# Reading an antibody interface on a bacterial HMA domain

A phenylalanine sits on a helix of the target, a bacterial HMA domain-containing protein, with several acidic residues close behind it in sequence. An antibody Fv is modelled against this patch.

Target sequence: MKKAVFKILDMHCTACAMNIDFELEDIEGVKQVKTNYAKAQTEVEYNPNLINEEKIIDAIKKAGYTSTPLKSN

Starting Fv: VH: QVQLVQSGAEVKKPGASVKVSCKASGYTLTDFFMHWVRQAPGQGLEWMGRINPYNGDTKYAPRLQDRVTMTRDTSTSTVYMELSSLRSEDTAVYYCARPHTTEAKYYWGQGTTVTVSS VL: DVVMTQSPLSLPVTLGQPASISCKSSQSLLYGNGNSSLHWFQQRPGQSPRRLIYKASNRDSGVPDRFSGSGSGTDFTLKISRVEAEDVGVYYCMQRGTYPLTFGQGTRLEIK

Modelled complex:
Amino acid sequence: MKKAVFKILDMHCTACAMNIDFELEDIEGVKQVKTNYAKAQTEVEYNPNLINEEKIIDAIKKAGYTSTPLKSN
Amino acid sequence: QVQLVQSGAEVKKPGASVKVSCKASGYTLTDFFMHWVRQAPGQGLEWMGRINPYNGDTKYAPRLQDRVTMTRDTSTSTVYMELSSLRSEDTAVYYCARPHTTEAKYYWGQGTTVTVSS
Amino acid sequence: DVVMTQSPLSLPVTLGQPASISCKSSQSLLYGNGNSSLHWFQQRPGQSPRRLIYKASNRDSGVPDRFSGSGSGTDFTLKISRVEAEDVGVYYCMQRGTYPLTFGQGTRLEIK
Repeated sequence: MKKAVFKILDMHCTACAMNIDFELEDIEGVKQVKTNYAKAQTEVEYNPNLINEEKIIDAIKKAGYTSTPLKSN
Repeated sequence: QVQLVQSGAEVKKPGASVKVSCKASGYTLTDFFMHWVRQAPGQGLEWMGRINPYNGDTKYAPRLQDRVTMTRDTSTSTVYMELSSLRSEDTAVYYCARPHTTEAKYYWGQGTTVTVSS
Repeated sequence: DVVMTQSPLSLPVTLGQPASISCKSSQSLLYGNGNSSLHWFQQRPGQSPRRLIYKASNRDSGVPDRFSGSGSGTDFTLKISRVEAEDVGVYYCMQRGTYPLTFGQGTRLEIK
């Protein structure tokens, strides 16, 4: 199990946080998602055998947001 | 292949509780959230809530949150939905569903008919 | 709660003719750069629902190309270009932009 935090570079509304969570929580291998609107950060716990940081960034991009990693376990 | 197999039909009296099971196969239960949706006879779909089987975290529809409990047993790859203080208007088909955000299909259980007769 | 309003609620159609179903939300479903959190489901008689369209306009795998979705924000449309007998059933829009998730009332499509 890995945890990673992503900075959301274009967070612009409170609905953005919920929609990012919705986009990620349906992806195979994503175990837990929490997006904090005030920090513009998304914390993801995931199974690294099924998904990785690049795919998480791609999924956030498909949701319409640009992100960059901040830290991971 | 992914399958969601639900427990069988139930007949209940008002005031009782019902617990419906949904057994997942063809994938690892803890990799996806599980939703519950119900459909009263001749009526539309109503979202009841969802559970994260990884950690047991739940979110319920406000109309039902005082009466619904969702749990899971990861050792049997099964999620449960329990609805208490049953009323006649709780008569419905209850579905579990595993969503997916991309081209993959939603997978739905076969439905469980719960009849509440007064 | 976000209210999803479908019209018509009953839609009799002649085989081979087009069908169109409207869905309106009580608040905007826009997010990101052009996405809308609006999805369409089909429920054939006696079956569980299945998703047809996700994010307003994207067809699910295995869904025939006679089905199309359009719209953004609050106004959405599902179209069937040429109705076939297998299309009989009830069609629902659903929003997944905020909790609780909510469905439209359903549109019952029948062959007349």

All structures and shifts in binding described here are computed predictions, unconfirmed by measurement. Binder residues are labelled VH or VL and numbered sequentially along each chain. Each mutant is made from, and compared with, the working design, meaning the best one so far.

## CDR-L1

Would ordering VL Y31G give me a better binder than I have now?

Result: No, a worse one is predicted. The tyrosine rests against target N19 and A63 and hydrogen-bonds to E23. Glycine only grazes target N19 and Y65, and VL N35 loses its hydrogen bond to the target A63 backbone. Removing the ring probably leaves this surface poorly covered.

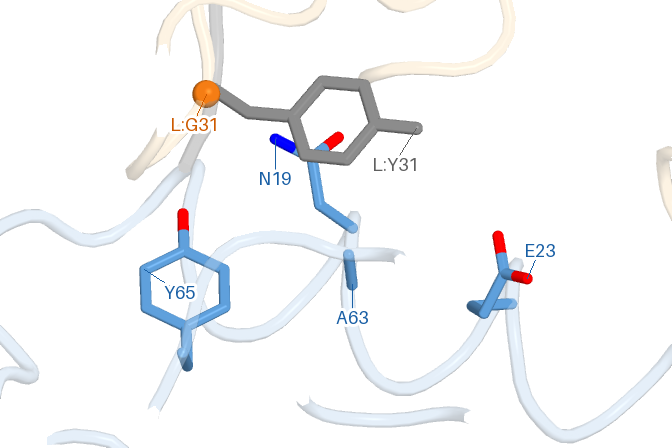
VL Y31G beside target N19, E23, A63 and Y65, with the old side chain gray, the new one orange and target residues blue. Each close-up shows one of several predicted models, with close polar atoms joined by dashes; the description keeps to bonds found in a majority of the models.

Does the VL G32S mutant bind more tightly than the working design?

Result: No, it is predicted to bind far less tightly. The glycine backbone hydrogen-bonds to target Y65, whereas the serine mutant cannot be placed reliably. The loop may need glycine's small size or unusual backbone freedom.

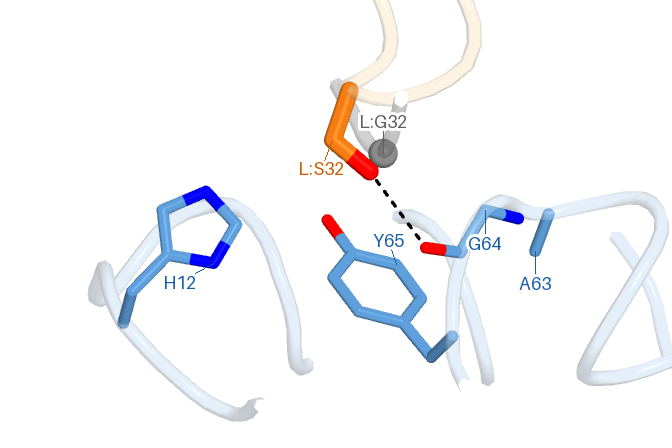
VL G32S near target H12, A63, G64 and Y65.

## The CDR3 loops and the acidic patch

How would VL R96Y change the interaction with the target?

Result: It is expected to weaken it greatly. This CDR-L3 arginine lies against target F22 and forms salt bridges with E25 and D26. The mutant has no dependable bound structure. Tyrosine could in principle meet the phenylalanine, but it brings no positive charge for the acids, which is a likely cause.

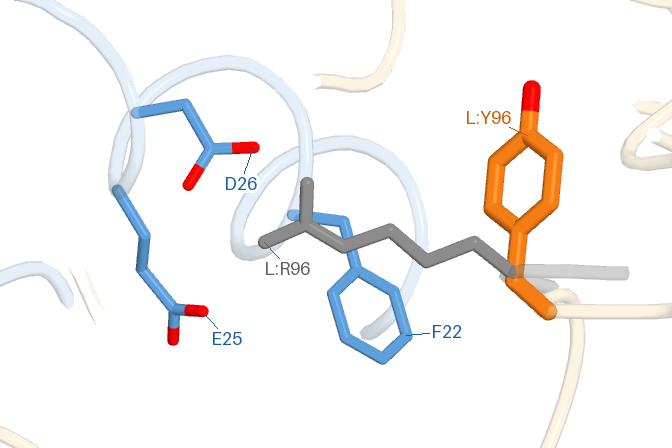
VL R96Y with target F22, E25 and D26.

Does VH P99Y strengthen, weaken or preserve binding?

Result: Weakens, by this prediction. The CDR-H3 proline just brushes target D26, and the tyrosine's placement is uncertain. So light a contact explains little, though a large ring might crowd or reshape the loop.

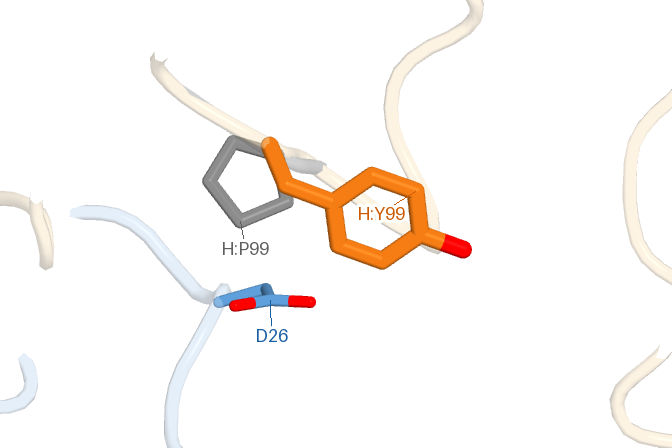
VH P99Y beside target D26.

## The VL loops

Is the VL N33Q mutant better, worse or tied?

Result: Better, as computed. Both amides make only glancing contact from CDR-L1 to target G64. Glutamine is a methylene longer, but the contacts do not explain the gain. VL N33Q enters the working design.

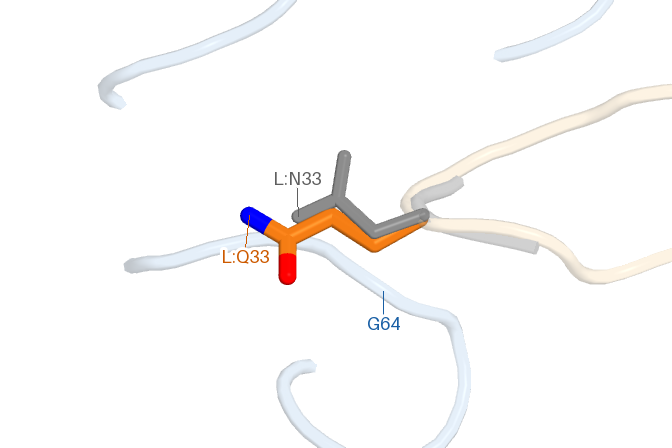
VL N33Q beside target G64.

With VL Q33 in place, what does VL R96Y do to the strength of the complex?

Result: It greatly weakens the modelled complex. Arginine again holds target F22, E25 and D26, and again no trustworthy arrangement emerges for tyrosine. The CDR-L1 change does not appear to make up for the lost charge.

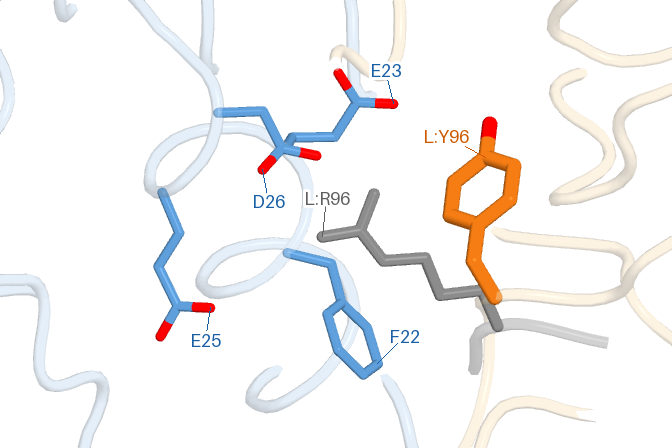
VL R96Y with target F22, E23, E25 and D26.

## The VH loops at the target strands

Would VH Y54R give me a better binder?

Result: No, a far worse one is predicted. This CDR-H2 tyrosine lies across target K31 and E45 and hydrogen-bonds to E45. Arginine might seem a natural partner for that glutamate, but the mutant's binding mode is unresolved. Losing the ring and bringing positive charge near target K31 could both hurt.

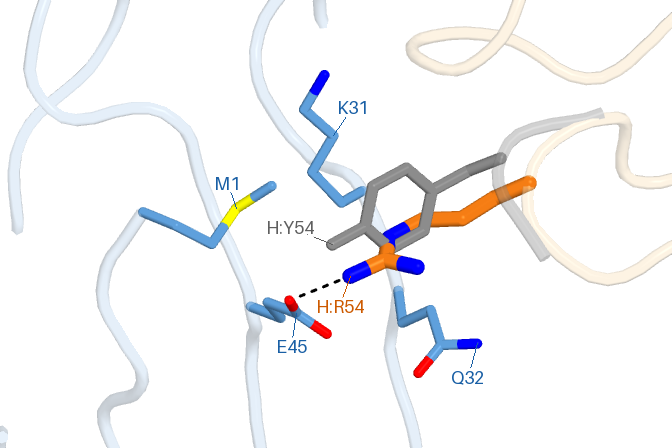
VH Y54R among target M1, K31, Q32 and E45.

Does the VH T30D mutant bind more tightly than the working design?

Result: Yes, tighter binding is predicted. In CDR-H1, threonine's hydrogen bond to target K31 gives way to an aspartate salt bridge. Matching the lysine's charge with little added bulk plausibly explains the gain. VH T30D is carried forward.

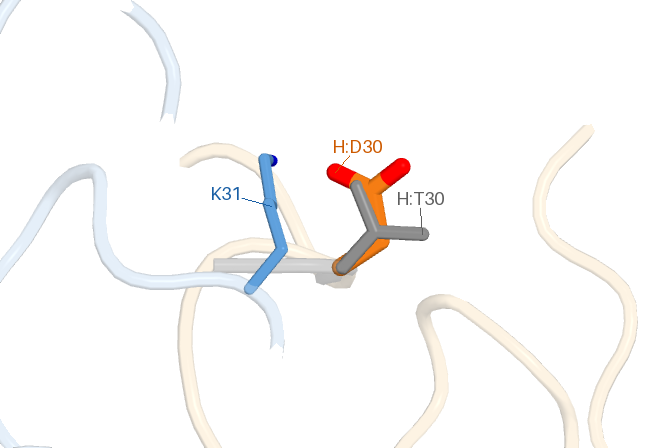
VH T30D beside target K31.

## Around target F22, E25 and D26

How would VL R96K change the interaction?

Result: It is expected to leave it about the same. Lysine keeps the contact with target F22 and the salt bridge to D26, but not the one to E25. Elsewhere, VH T101 gains a hydrogen bond to the target E23 backbone, and VL L101 settles against target F22. Another long, positive side chain seems sufficient. The working design keeps arginine.

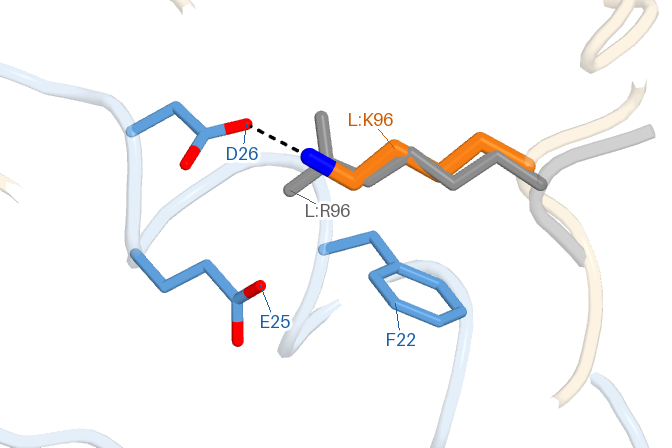
VL R96K with target F22, E25 and D26.

Does VL Y99W strengthen, weaken or preserve binding?

Result: Weakens it sharply, by this prediction. The CDR-L3 tyrosine leans on target F22, and tryptophan reaches M18 as well. VH R50 gains a salt bridge to target E25, and VL L101 meets target F22. However, VL R96 loses its bridge to target E25, VH F32 its contact with target D26, and VH N55 its hydrogen bond to target Q32. The larger ring may shift the whole interface.

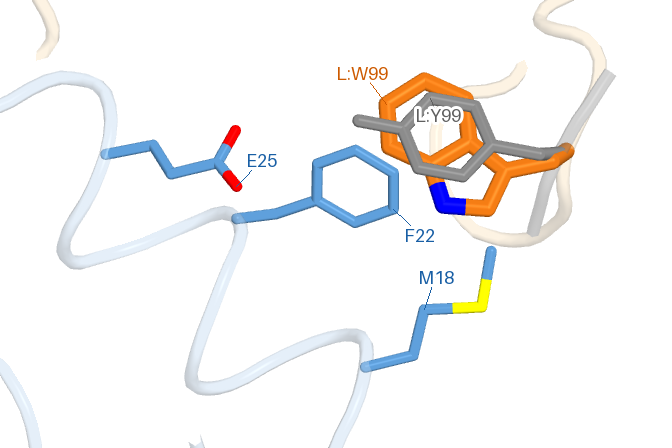
VL Y99W with target M18, F22 and E25.

Is the mutant combining VH F33L, VH H100N and VL R96K better, worse or tied?

Result: Better, as computed. VH L33 touches target E25 as phenylalanine did. VH N100 only skims target D26, giving up histidine's packing and its hydrogen bond to that residue's backbone. VL K96 retains the contact with target F22 and the bridges to E25 and D26.

In CDR-H3, VH T101 now sits against target D26 with a hydrogen bond between their backbones, and VH T102 bonds to the target E28 backbone. VH D31 also escapes the like charge of target E28. A better-seated loop may be the reason, but no single change can take the credit. All three join the working design.

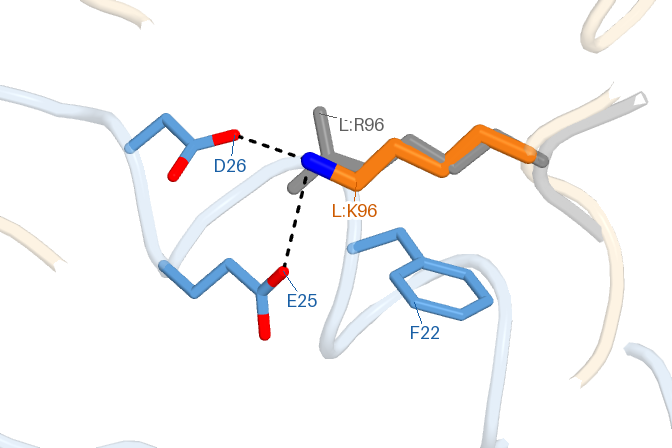
VL R96K in the combined mutant, with target F22, E25 and D26.

What does VL K96A do to the strength of the complex?

Result: It greatly weakens the modelled complex. Lysine spans target F22, E25 and D26, while the alanine mutant cannot be positioned with confidence. Together with the tyrosine mutants, this suggests a need for both reach and positive charge.

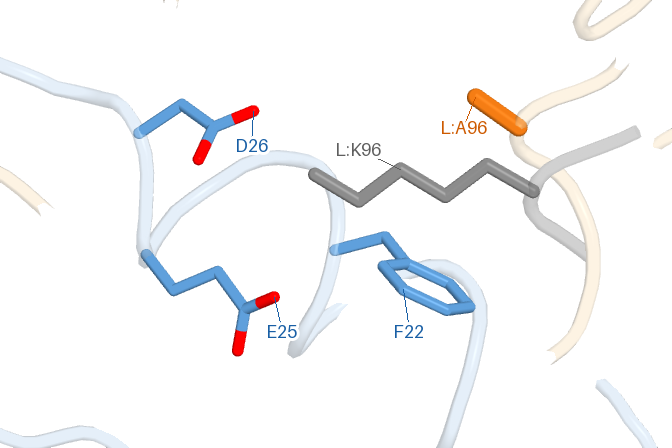
VL K96A with target F22, E25 and D26.

## The CDR1 loops

Would ordering VL Y31F give me a better binder?

Result: No, an equivalent one is predicted. Phenylalanine loses the hydrogen bond to target E23 but nestles against N19, E23 and A63. Given the glycine result, the ring seems to matter more than its hydroxyl. Tyrosine stays.

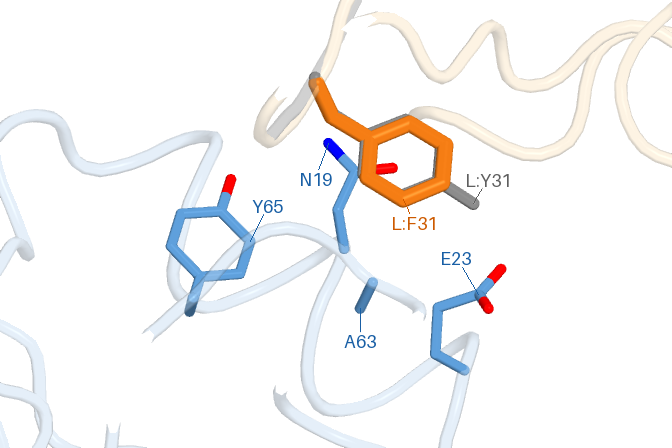
VL Y31F with target N19, E23, A63 and Y65.

Does the VH D31Y mutant bind more tightly than the working design?

Result: No, far weaker binding is predicted. Aspartate's salt bridge to target K31 is traded for packing against G29, K31, N47 and L50 and a hydrogen bond to N47. VH E103 gains a bridge to target K62, but VH T101 loses its backbone bond to target D26 and its packing against D26 and I27. The new contacts apparently cannot repay these losses.

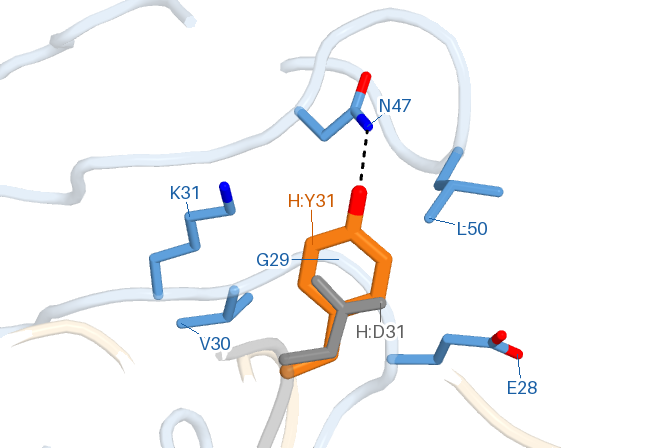
VH D31Y with target E28, G29, V30, K31, N47 and L50.

How would VL G32L change the interaction?

Result: It is expected to weaken it greatly. Leucine touches target H12, G64 and Y65 but lacks glycine's backbone hydrogen bond to Y65. Across the interface, VH T101 and T102 lose their bonds to the target D26 and E28 backbones, and VH D31 nears the like charge of target E28. New hydrogen bonds from VH D30 to target K31 and from VH T101 to target E23 seem not to compensate. As with serine, a side chain here may not fit without displacing the binder.

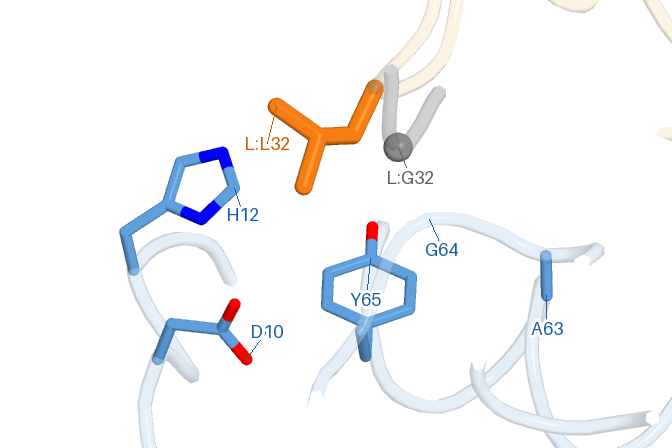
VL G32L near target D10, H12, A63, G64 and Y65.

## CDR-H2 and CDR-L3

Do VH N52D, VH Y54N and VL G97S together strengthen, weaken or preserve binding?

Result: They weaken it sharply, by this prediction. Beforehand, VH N52 hydrogen-bonds to the target K31 backbone, VH Y54 engages target K31 and E45, and VL G97 lightly touches target M18, N19 and F22. The mutant yields no reliable structure, and the loss cannot be assigned to any one change.

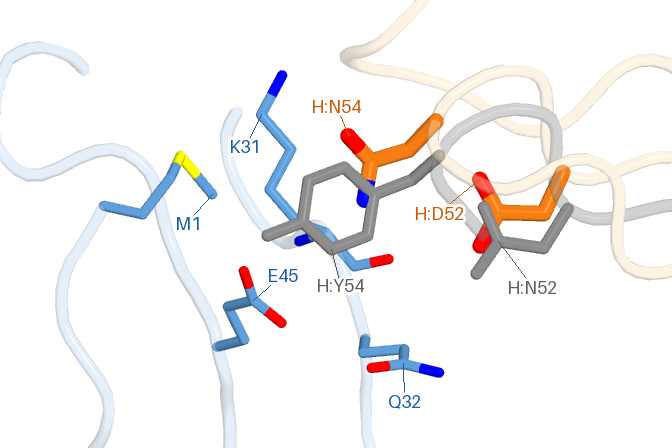
VH Y54N and VH N52D with target M1, K31, Q32 and E45.

## The whole interface

The best design carries VH T30D, F33L and H100N with VL N33Q and R96K. It is predicted to bind far better than the start, with a confidently modelled interface.

Final Fv: VH: QVQLVQSGAEVKKPGASVKVSCKASGYTLDDFLMHWVRQAPGQGLEWMGRINPYNGDTKYAPRLQDRVTMTRDTSTSTVYMELSSLRSEDTAVYYCARPNTTEAKYYWGQGTTVTVSS VL: DVVMTQSPLSLPVTLGQPASISCKSSQSLLYGQGNSSLHWFQQRPGQSPRRLIYKASNRDSGVPDRFSGSGSGTDFTLKISRVEAEDVGVYYCMQKGTYPLTFGQGTRLEIK

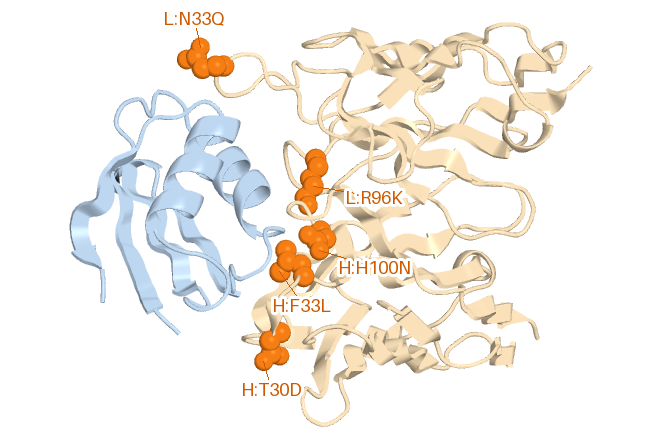
The final complex, with the target pale blue, the binder pale orange and side chains that differ from the start as orange spheres.

At the centre, the predictions favor arginine or lysine at VL 96, lying against target F22 and reaching the E25 and D26 acids. Beside it, they prefer tyrosine to tryptophan at VL 99. In CDR-L1, they favor tyrosine or phenylalanine at VL 31, glycine at VL 32 and glutamine at VL 33.

Near target K31, they favor tyrosine at VH 54 and aspartates at VH 30 and 31, although of the two aspartates only VH D31 shows a salt bridge in the final model. Along target D26 to E28, they favor keeping VH P99 and the hydrogen bonds from VH T101 and T102 to the target backbone. VH L33 and N100 are supported only in combination with VL K96.

The predictions argue against removing the charge at VL 96, stripping the ring from VL 31 or VH 54, and adding bulk that gains local contacts while disturbing those elsewhere.